# A nanobody against a charged helix and loop

A surface of mixed charge poses a difficult problem in recognition. Its polar groups are already well served by water, and a partner that buries them must supply replacements in the right places. The site on the Halomonas prophage CP4-57 regulatory protein is such a surface, with acidic and basic helical residues beside a proline-containing loop. All structures here are models, and the effects on binding are estimates that no experiment has tested.

Target sequence: MSIDDNEFDEDVVFLTTRDVIAKTGLASTTLQRRRENDPTFPKPVVLSRVGNQNRCIRWVKSEIEEWMRAQMKRREDAFGNVVEGGE

Starting nanobody: QVQLVESGGGLVQAGGSLRLSCAASGFTDDSYITAWYRQAPGKEREWVAAIRIRYGSTKYADSVKGRFTISRDNAKNTVYLQMNSLKPEDTAVYYCYVHADRDYWGQGTQVTVSA

In silico complex, binder last:
């Protein structure tokens, strides 16, 4: 018996790319750019491939939400740095 | 306050290995990303590998996939970059970077790979 039993907090939920676009408000082209070029943007999970193409990809909901929350904390600085006073 | 301290750089022969460490202090939770960037003389700084601290998921630049492994030890607040099969083109100053409420950068550690 564990007091700090946290299995209730970390259910894994997969999102489709369409779900991520709807949830984040990113345009499809922006999402693809961040996927490839932004180390801070979540990496999708590849569930299957056909040849050299990813046939089925999903995104981990908690990682997308964490990324979104980080953006909320940084929204006061157009240059990517959080500035006090702007909270 | 946040501090980042890199270590583990040095001189190594091509084909060799090094492990870089980034010890982080001053963060209040584990909801951040640690990445390694590198900058060779005359080149722009580029990302190499990243890890989400809370979830452990990783990303790698294509140039290092299969050779470099990023990992974490949350008990020590330390992130590692294991660099194997090193090539002269991996020569650079390697910087620890944390993406959190703002950008945090370490001072950098030199990695030199001789032929």
């Amino acid at each position: 018996m564990s007091i700090d039993d946290n299995e209730f907090d970390e259910d894994v939920v997969f999102l489709t790319t369409r779900d991520v676009i709807a949830k984040t408000g990113l345009a499809s082209t922006t999402l693809q750019r961040r996927r490839e070029n932004d180390p801070t943007f979540p990496k999708p999970v590849v569930l299957s491939r056909v040849g050299n193409q990813n046939r089925c990809i999903r995104w981990v909901k908690s990682e997308i939400e964490e990324w979104m929350r980080a953006q909320m904390k940084r929204r006061e600085d157009a240059f990517g740095n959080v500035v006090e006073g702007g909270e | 306050q946040v501090q980042l301290v890199e270590s583990g750089g040095g001189l190594v022969q091509a084909g060799g290995s090094l492990r870089l460490s980034c010890a982080a202090s001053g963060f209040t939770d584990d909801s951040y990303i640690t990445a390694w960037y590198r900058q060779a003389p005359g080149k722009e700084r580029e990302w190499v590998a990243a890890i989400r601290i809370r979830y452990g998921s990783t990303k790698y630049a294509d140039s290092v996939k299969g050779r470099f492994t990023i990992s974490r030890d949350n008990a020590k607040n330390t992130v590692y970059l294991q660099m194997n099969s090193l090539k002269p083109e991996d020569t650079a100053v390697y910087y620890c970077y944390v993406h959190a409420d703002r950008d945090y950068w370490g001072q950098g550690t030199q990695v030199t790979v001789s032929a």

Numbering runs sequentially along each chain and follows no antibody scheme. Target residues are labelled as such, and all others belong to the binder. Each design is made from and compared with the template, the best sequence so far.

## H99Y

After H99Y in CDR3, the binder is predicted to gain affinity over the starting sequence. Histidine rests against target T40 and R74. Tyrosine keeps these contacts, reaches target A70 and hydrogen-bonds to target Q71. Its longer, hydroxyl-tipped side chain probably bridges the target's loop and helix more effectively. This design becomes the template.

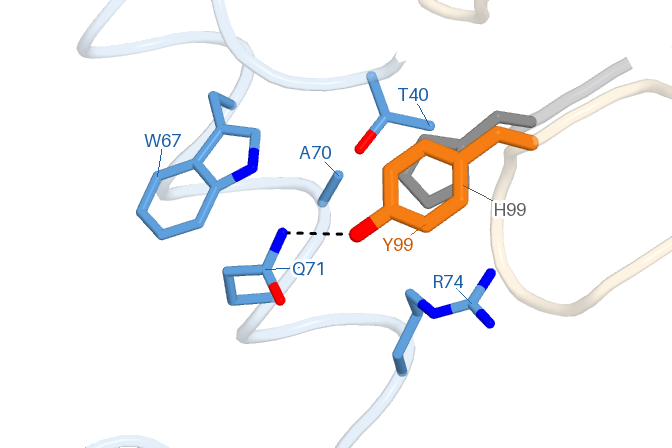
H99Y near target T40, A70, Q71 and R74, with the old side chain gray, the new one orange and target residues blue. Each close-up shows one of several predicted models, with close polar atoms joined by dashes; the text follows the consensus of the predictions, so the two can differ.

## D30P and Y32W

If D30P and Y32W are made in CDR1, the binder is expected to bind far worse. Both original residues only graze target E66, yet the variant has no reliable bound structure. Such faint contacts explain little. Proline or the larger ring may distort the loop, and the template is kept.

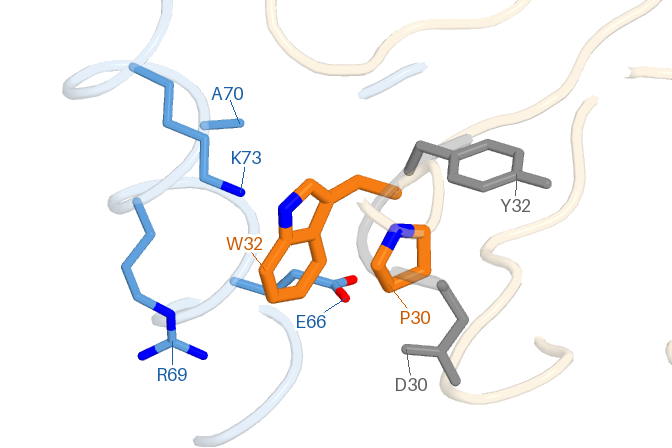
D30P and Y32W laid onto the template's pose near target E66, R69 and K73.

## R102P

For R102P in CDR3, the predicted result is a large loss of binding. The backbone of R102 hydrogen-bonds to target R74, whereas the proline variant cannot be placed with confidence. Proline lacks an amide hydrogen and restricts the main chain, either of which could upset this arrangement.

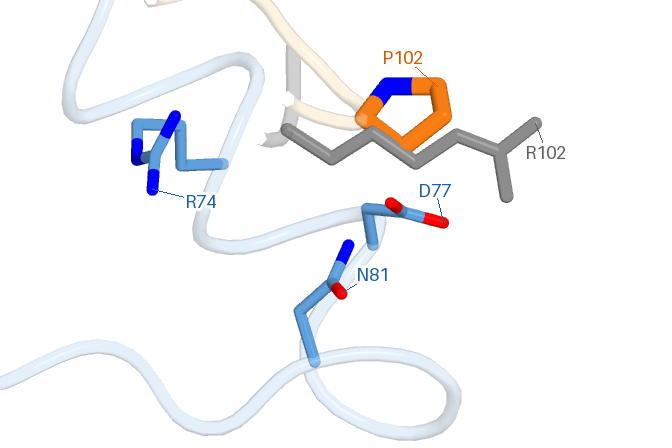
R102P laid onto the template's pose near target R74 and D77.

## S31W and D103R

After S31W in CDR1 and D103R in CDR3, predicted affinity falls sharply. S31 hydrogen-bonds to target E66, and D103 forms a salt bridge with target R74. The variant has no dependable pose. Tryptophan may crowd the helix and arginine may repel target R74, but their effects cannot be separated.

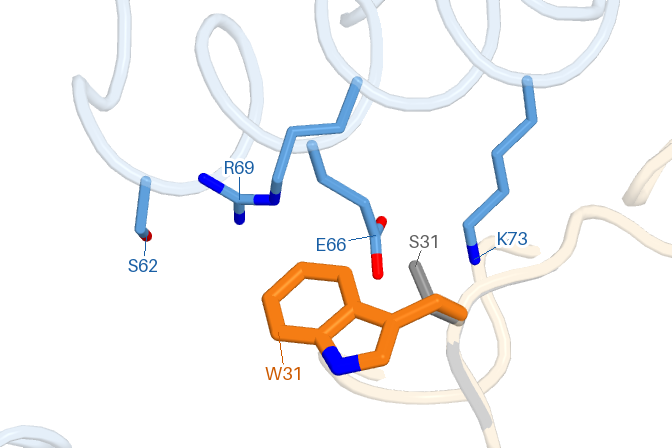
S31W laid onto the template's pose near target E66, R69 and K73.

## D30R and S31K

If CDR1 receives D30R and S31K, the binder is predicted to bind much less well. R30 brushes target D5 and N6 instead of target E66. K31 still touches target E66, but without serine's hydrogen bond.

Elsewhere, D101 gains contact with target K73, while D29 loses its salt bridge to that lysine, R52 leaves target P42, and A100 loses its backbone hydrogen bond to target R74. Positive charge near an acid does not guarantee a salt bridge, and here the pair appears to unsettle the wider interface.

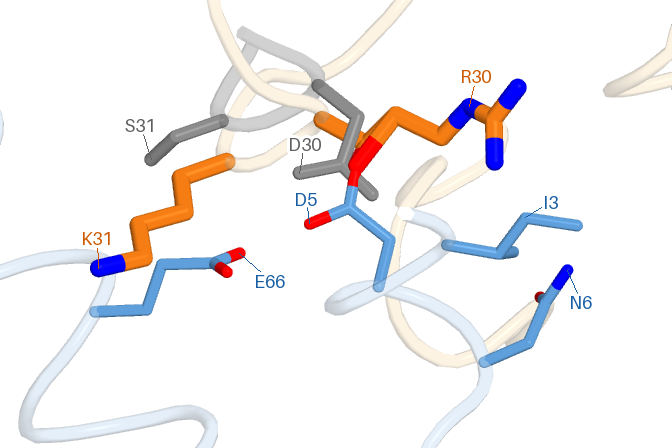
D30R and S31K with target D5, N6 and E66.

## R52E

Binding of the CDR2 variant R52E is computed to be far weaker than the template's. R52 hydrogen-bonds to the backbone of target T40, lies against target P42, E63 and E66, and forms a salt bridge with target E66. With glutamate, no convincing complex emerges. The swap removes a hydrogen-bond donor and sets an acid beside other acids, which plausibly explains the loss.

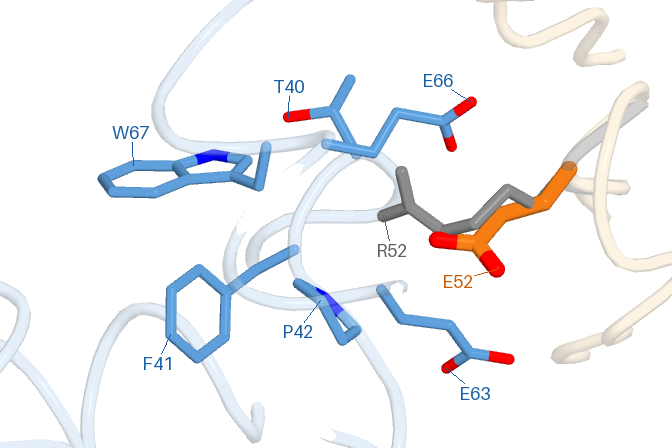
R52E laid onto the template's pose near target T40, P42, E63 and E66.

## Y55K and K59Y

After Y55K and K59Y in CDR2, the binder shows a large predicted loss in affinity. Y55 covers target S62, E63 and E66. K59 touches target P39 and K43 and hydrogen-bonds to the backbone of target R35, D38 and F41. The variant's placement is uncertain. Lysine's ammonium group suits a cluster of carbonyls, and tyrosine's ring offers a broad packing face, so either exchange could be costly.

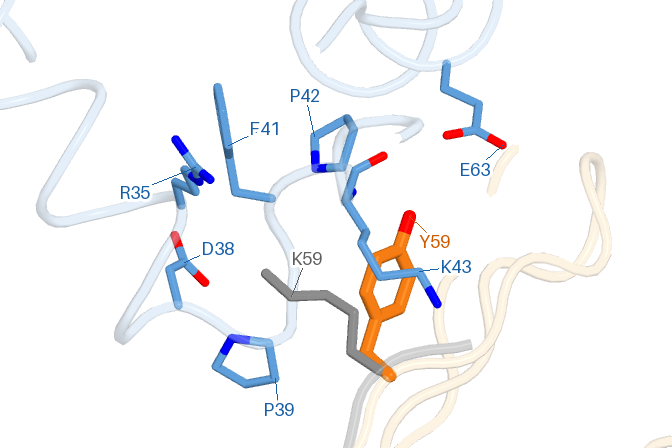
K59Y laid onto the template's pose near target R35, D38, F41 and K43.

## I33V

If I33V is made in CDR1, the binder is expected to bind far better. Isoleucine and valine both contact target T40, so the contacts do not explain the gain. Removing a methylene group may let neighboring residues settle more comfortably against the target loop. V33 joins Y99 in the template.

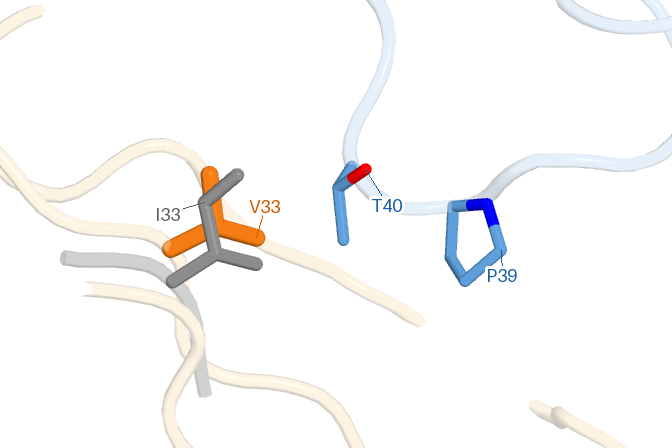
I33V beside target P39 and T40.

## T58M

For T58M in CDR2, predicted binding is about level with the template. Both residues hydrogen-bond to target K43 through their backbone, which probably explains why the side chain makes little difference. The template keeps threonine.

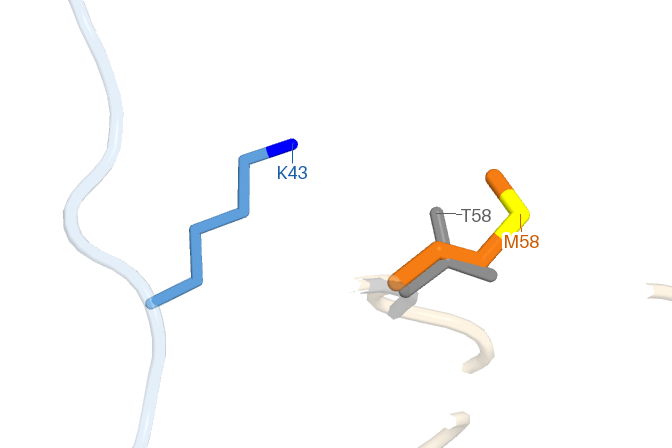
T58M beside target K43.

## Y99P

After Y99P in CDR3, the binder is expected to lose much of its affinity. Tyrosine contacts target T40, A70 and R74 and hydrogen-bonds to target Q71, while proline yields no trustworthy pose. Together with the histidine comparison, this suggests that the position rewards reach and a polar tip. Proline offers neither and may also bend the loop.

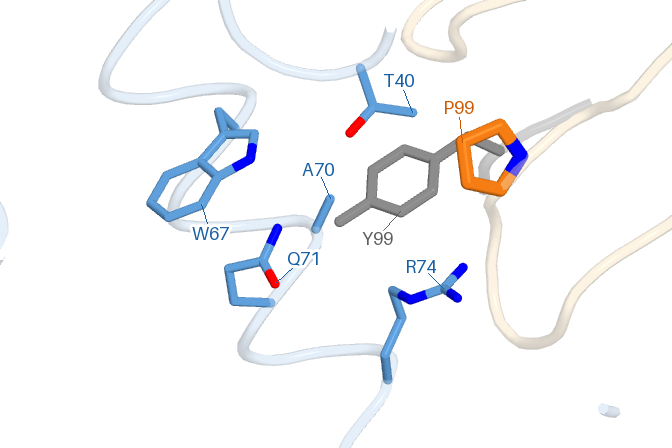
Y99P laid onto the template's pose near target T40, A70, Q71 and R74.

## R52Y and T58W

If R52Y and T58W are combined in CDR2, predicted binding is far worse. The template's links from R52 to target T40 and E66, and from the T58 backbone to target K43, give way to an unresolved binding mode. Losing arginine is a plausible cause, although tolerance of methionine at 58 does not establish room for tryptophan.

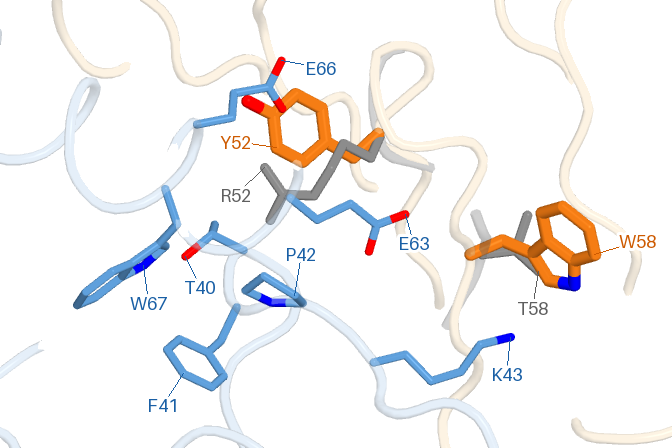
R52Y and T58W laid onto the template's pose near target T40, K43 and E66.

## D103I

For D103I in CDR3, the computed result is a large loss relative to the template. Aspartate pairs with target R74, and with isoleucine the model finds no reliable complex. A hydrocarbon side chain cannot compensate arginine's charge. Because this swap stands alone, it supports the importance of the acid more directly than the design containing D103R.

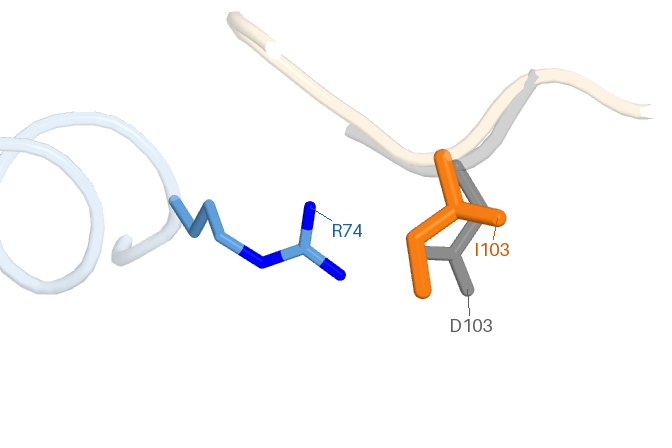
D103I laid onto the template's pose near target R74.

## D101N and Y104M

After D101N and Y104M in CDR3, modelled affinity drops steeply. D101 lightly touches target K73 and R74, while N101 sits more firmly against the lysine. Neither residue at 104 has a persistent target contact. However, R102 loses its backbone hydrogen bond to target R74. Removing the charge, the aromatic ring or both may shift CDR3.

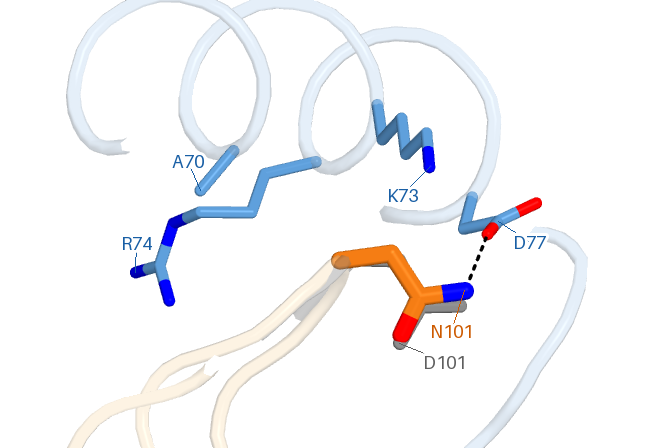
D101N near target K73, R74 and D77, with the old binder laid onto the new pose.

## F27P and R52K

If F27P in CDR1 accompanies R52K in CDR2, the binder is predicted to bind far worse. F27 has no lasting target contact, whereas R52 links target T40 and E66. The variant cannot be docked convincingly. Lysine preserves charge but lacks arginine's reach and planar array of donors. Proline could independently disturb CDR1, so lysine's own effect remains unknown.

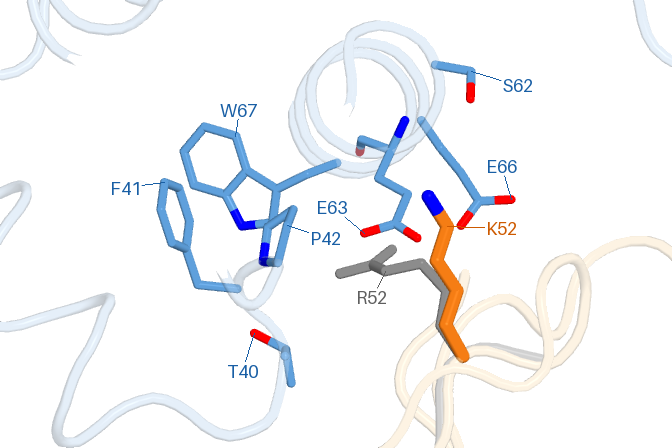
R52K laid onto the template's pose near target T40, P42, E63 and E66.

## S31A and A35V

For S31A with A35V, both in CDR1, the predicted result is a gain over the template. A31 stays against target E66 without serine's hydrogen bond. A35 has no regular target contact, but V35 reaches target P39, which also meets framework W47 and CDR2 A50. Meanwhile, Y99 loses contact with target A70.

Added nonpolar packing around the proline may outweigh these losses, although neither swap is examined alone. Both enter the template.

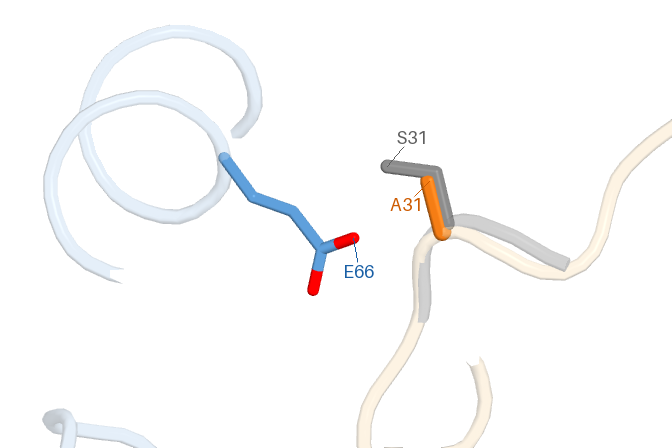
S31A beside target E66.

## R52Y

After R52Y alone in CDR2, the binder shows a large predicted loss in affinity. Arginine's hydrogen bond to target T40 and salt bridge to target E66 are present in the template, but the variant has no credible pose. Tyrosine is thus unfavorable even without T58W, probably because a neutral ring cannot serve both partners.

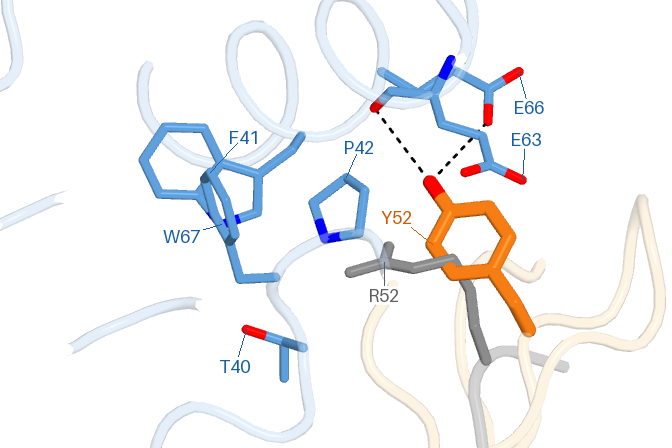
R52Y near target T40, P42, E63 and E66.

## R102K

If R102K is made in CDR3, the binder is expected to bind about equally well. In this template, R102 also touches target D77 and forms a salt bridge with it. Lysine loses those interactions but keeps the backbone hydrogen bond to target R74. Set beside R102P, this suggests that the main chain matters more here than the ion pair. Arginine is retained.

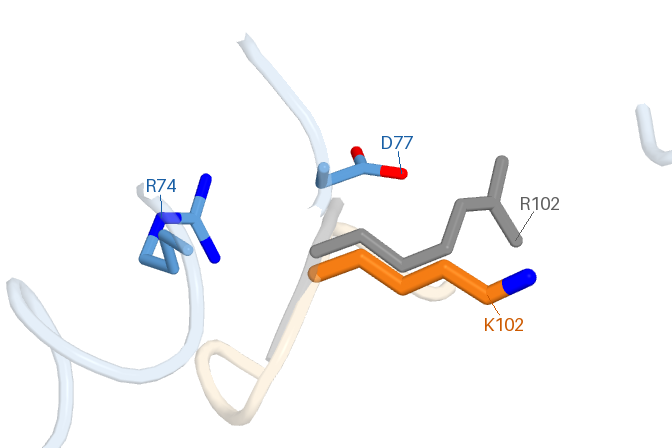
R102K beside target R74 and D77.

## S57H

For S57H in CDR2, predicted binding is far weaker than the template's. Serine only skims target E63, while histidine leans against target K43, and the distant salt bridge between D29 and target K73 disappears. The larger side chain may tilt the binder, gaining a local contact at the expense of overall fit. Serine stays.

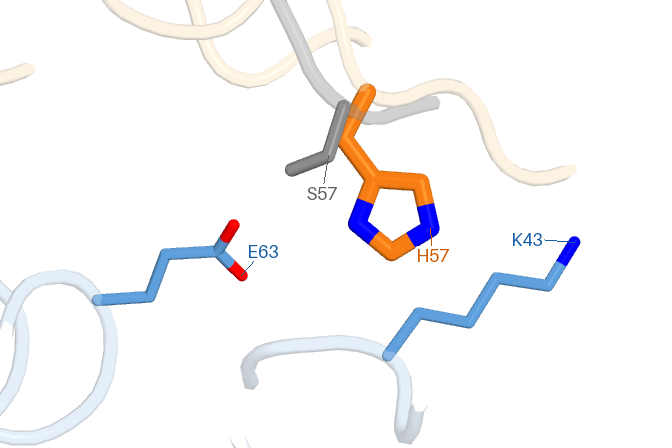
S57H with target K43 and E63.

## What this target wants

The best design carries H99Y, I33V, S31A and A35V. It has a confidently modelled interface and is predicted to bind far better than the starting nanobody.

Its sequence is: QVQLVESGGGLVQAGGSLRLSCAASGFTDDAYVTVWYRQAPGKEREWVAAIRIRYGSTKYADSVKGRFTISRDNAKNTVYLQMNSLKPEDTAVYYCYVYADRDYWGQGTQVTVSA

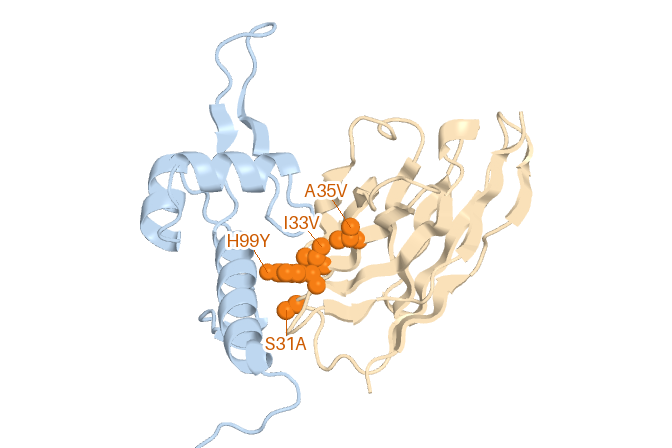
The whole final complex, with the target pale blue, the binder pale orange and the side chains that differ from the start as orange spheres.

The predictions favor arginine at 52, joining the backbone of target T40 to target E66, and aspartate at 103, facing target R74. Tyrosine at 99 spans the loop and helix and hydrogen-bonds to target Q71. In the final model, Y55 covers the helix, K59 engages the target loop's backbone, and D29 and R54 pair with target K73 and E66, respectively, although none of these binder residues is varied alone.

Modest side chains are favored around this polar core: valine at 33, serine at 57, and alanine at 31 together with valine at 35, which joins W47 and A50 against target P39. Positions 58 and 102 appear to work mainly through their backbones and tolerate methionine and lysine, respectively.

The predictions argue against proline at 99 or 102, glutamate or tyrosine at 52, loss of the acid at 103, histidine at 57, and paired basic residues at 30 and 31. They favor improvements in fit that leave the central hydrogen bonds and salt bridges in place.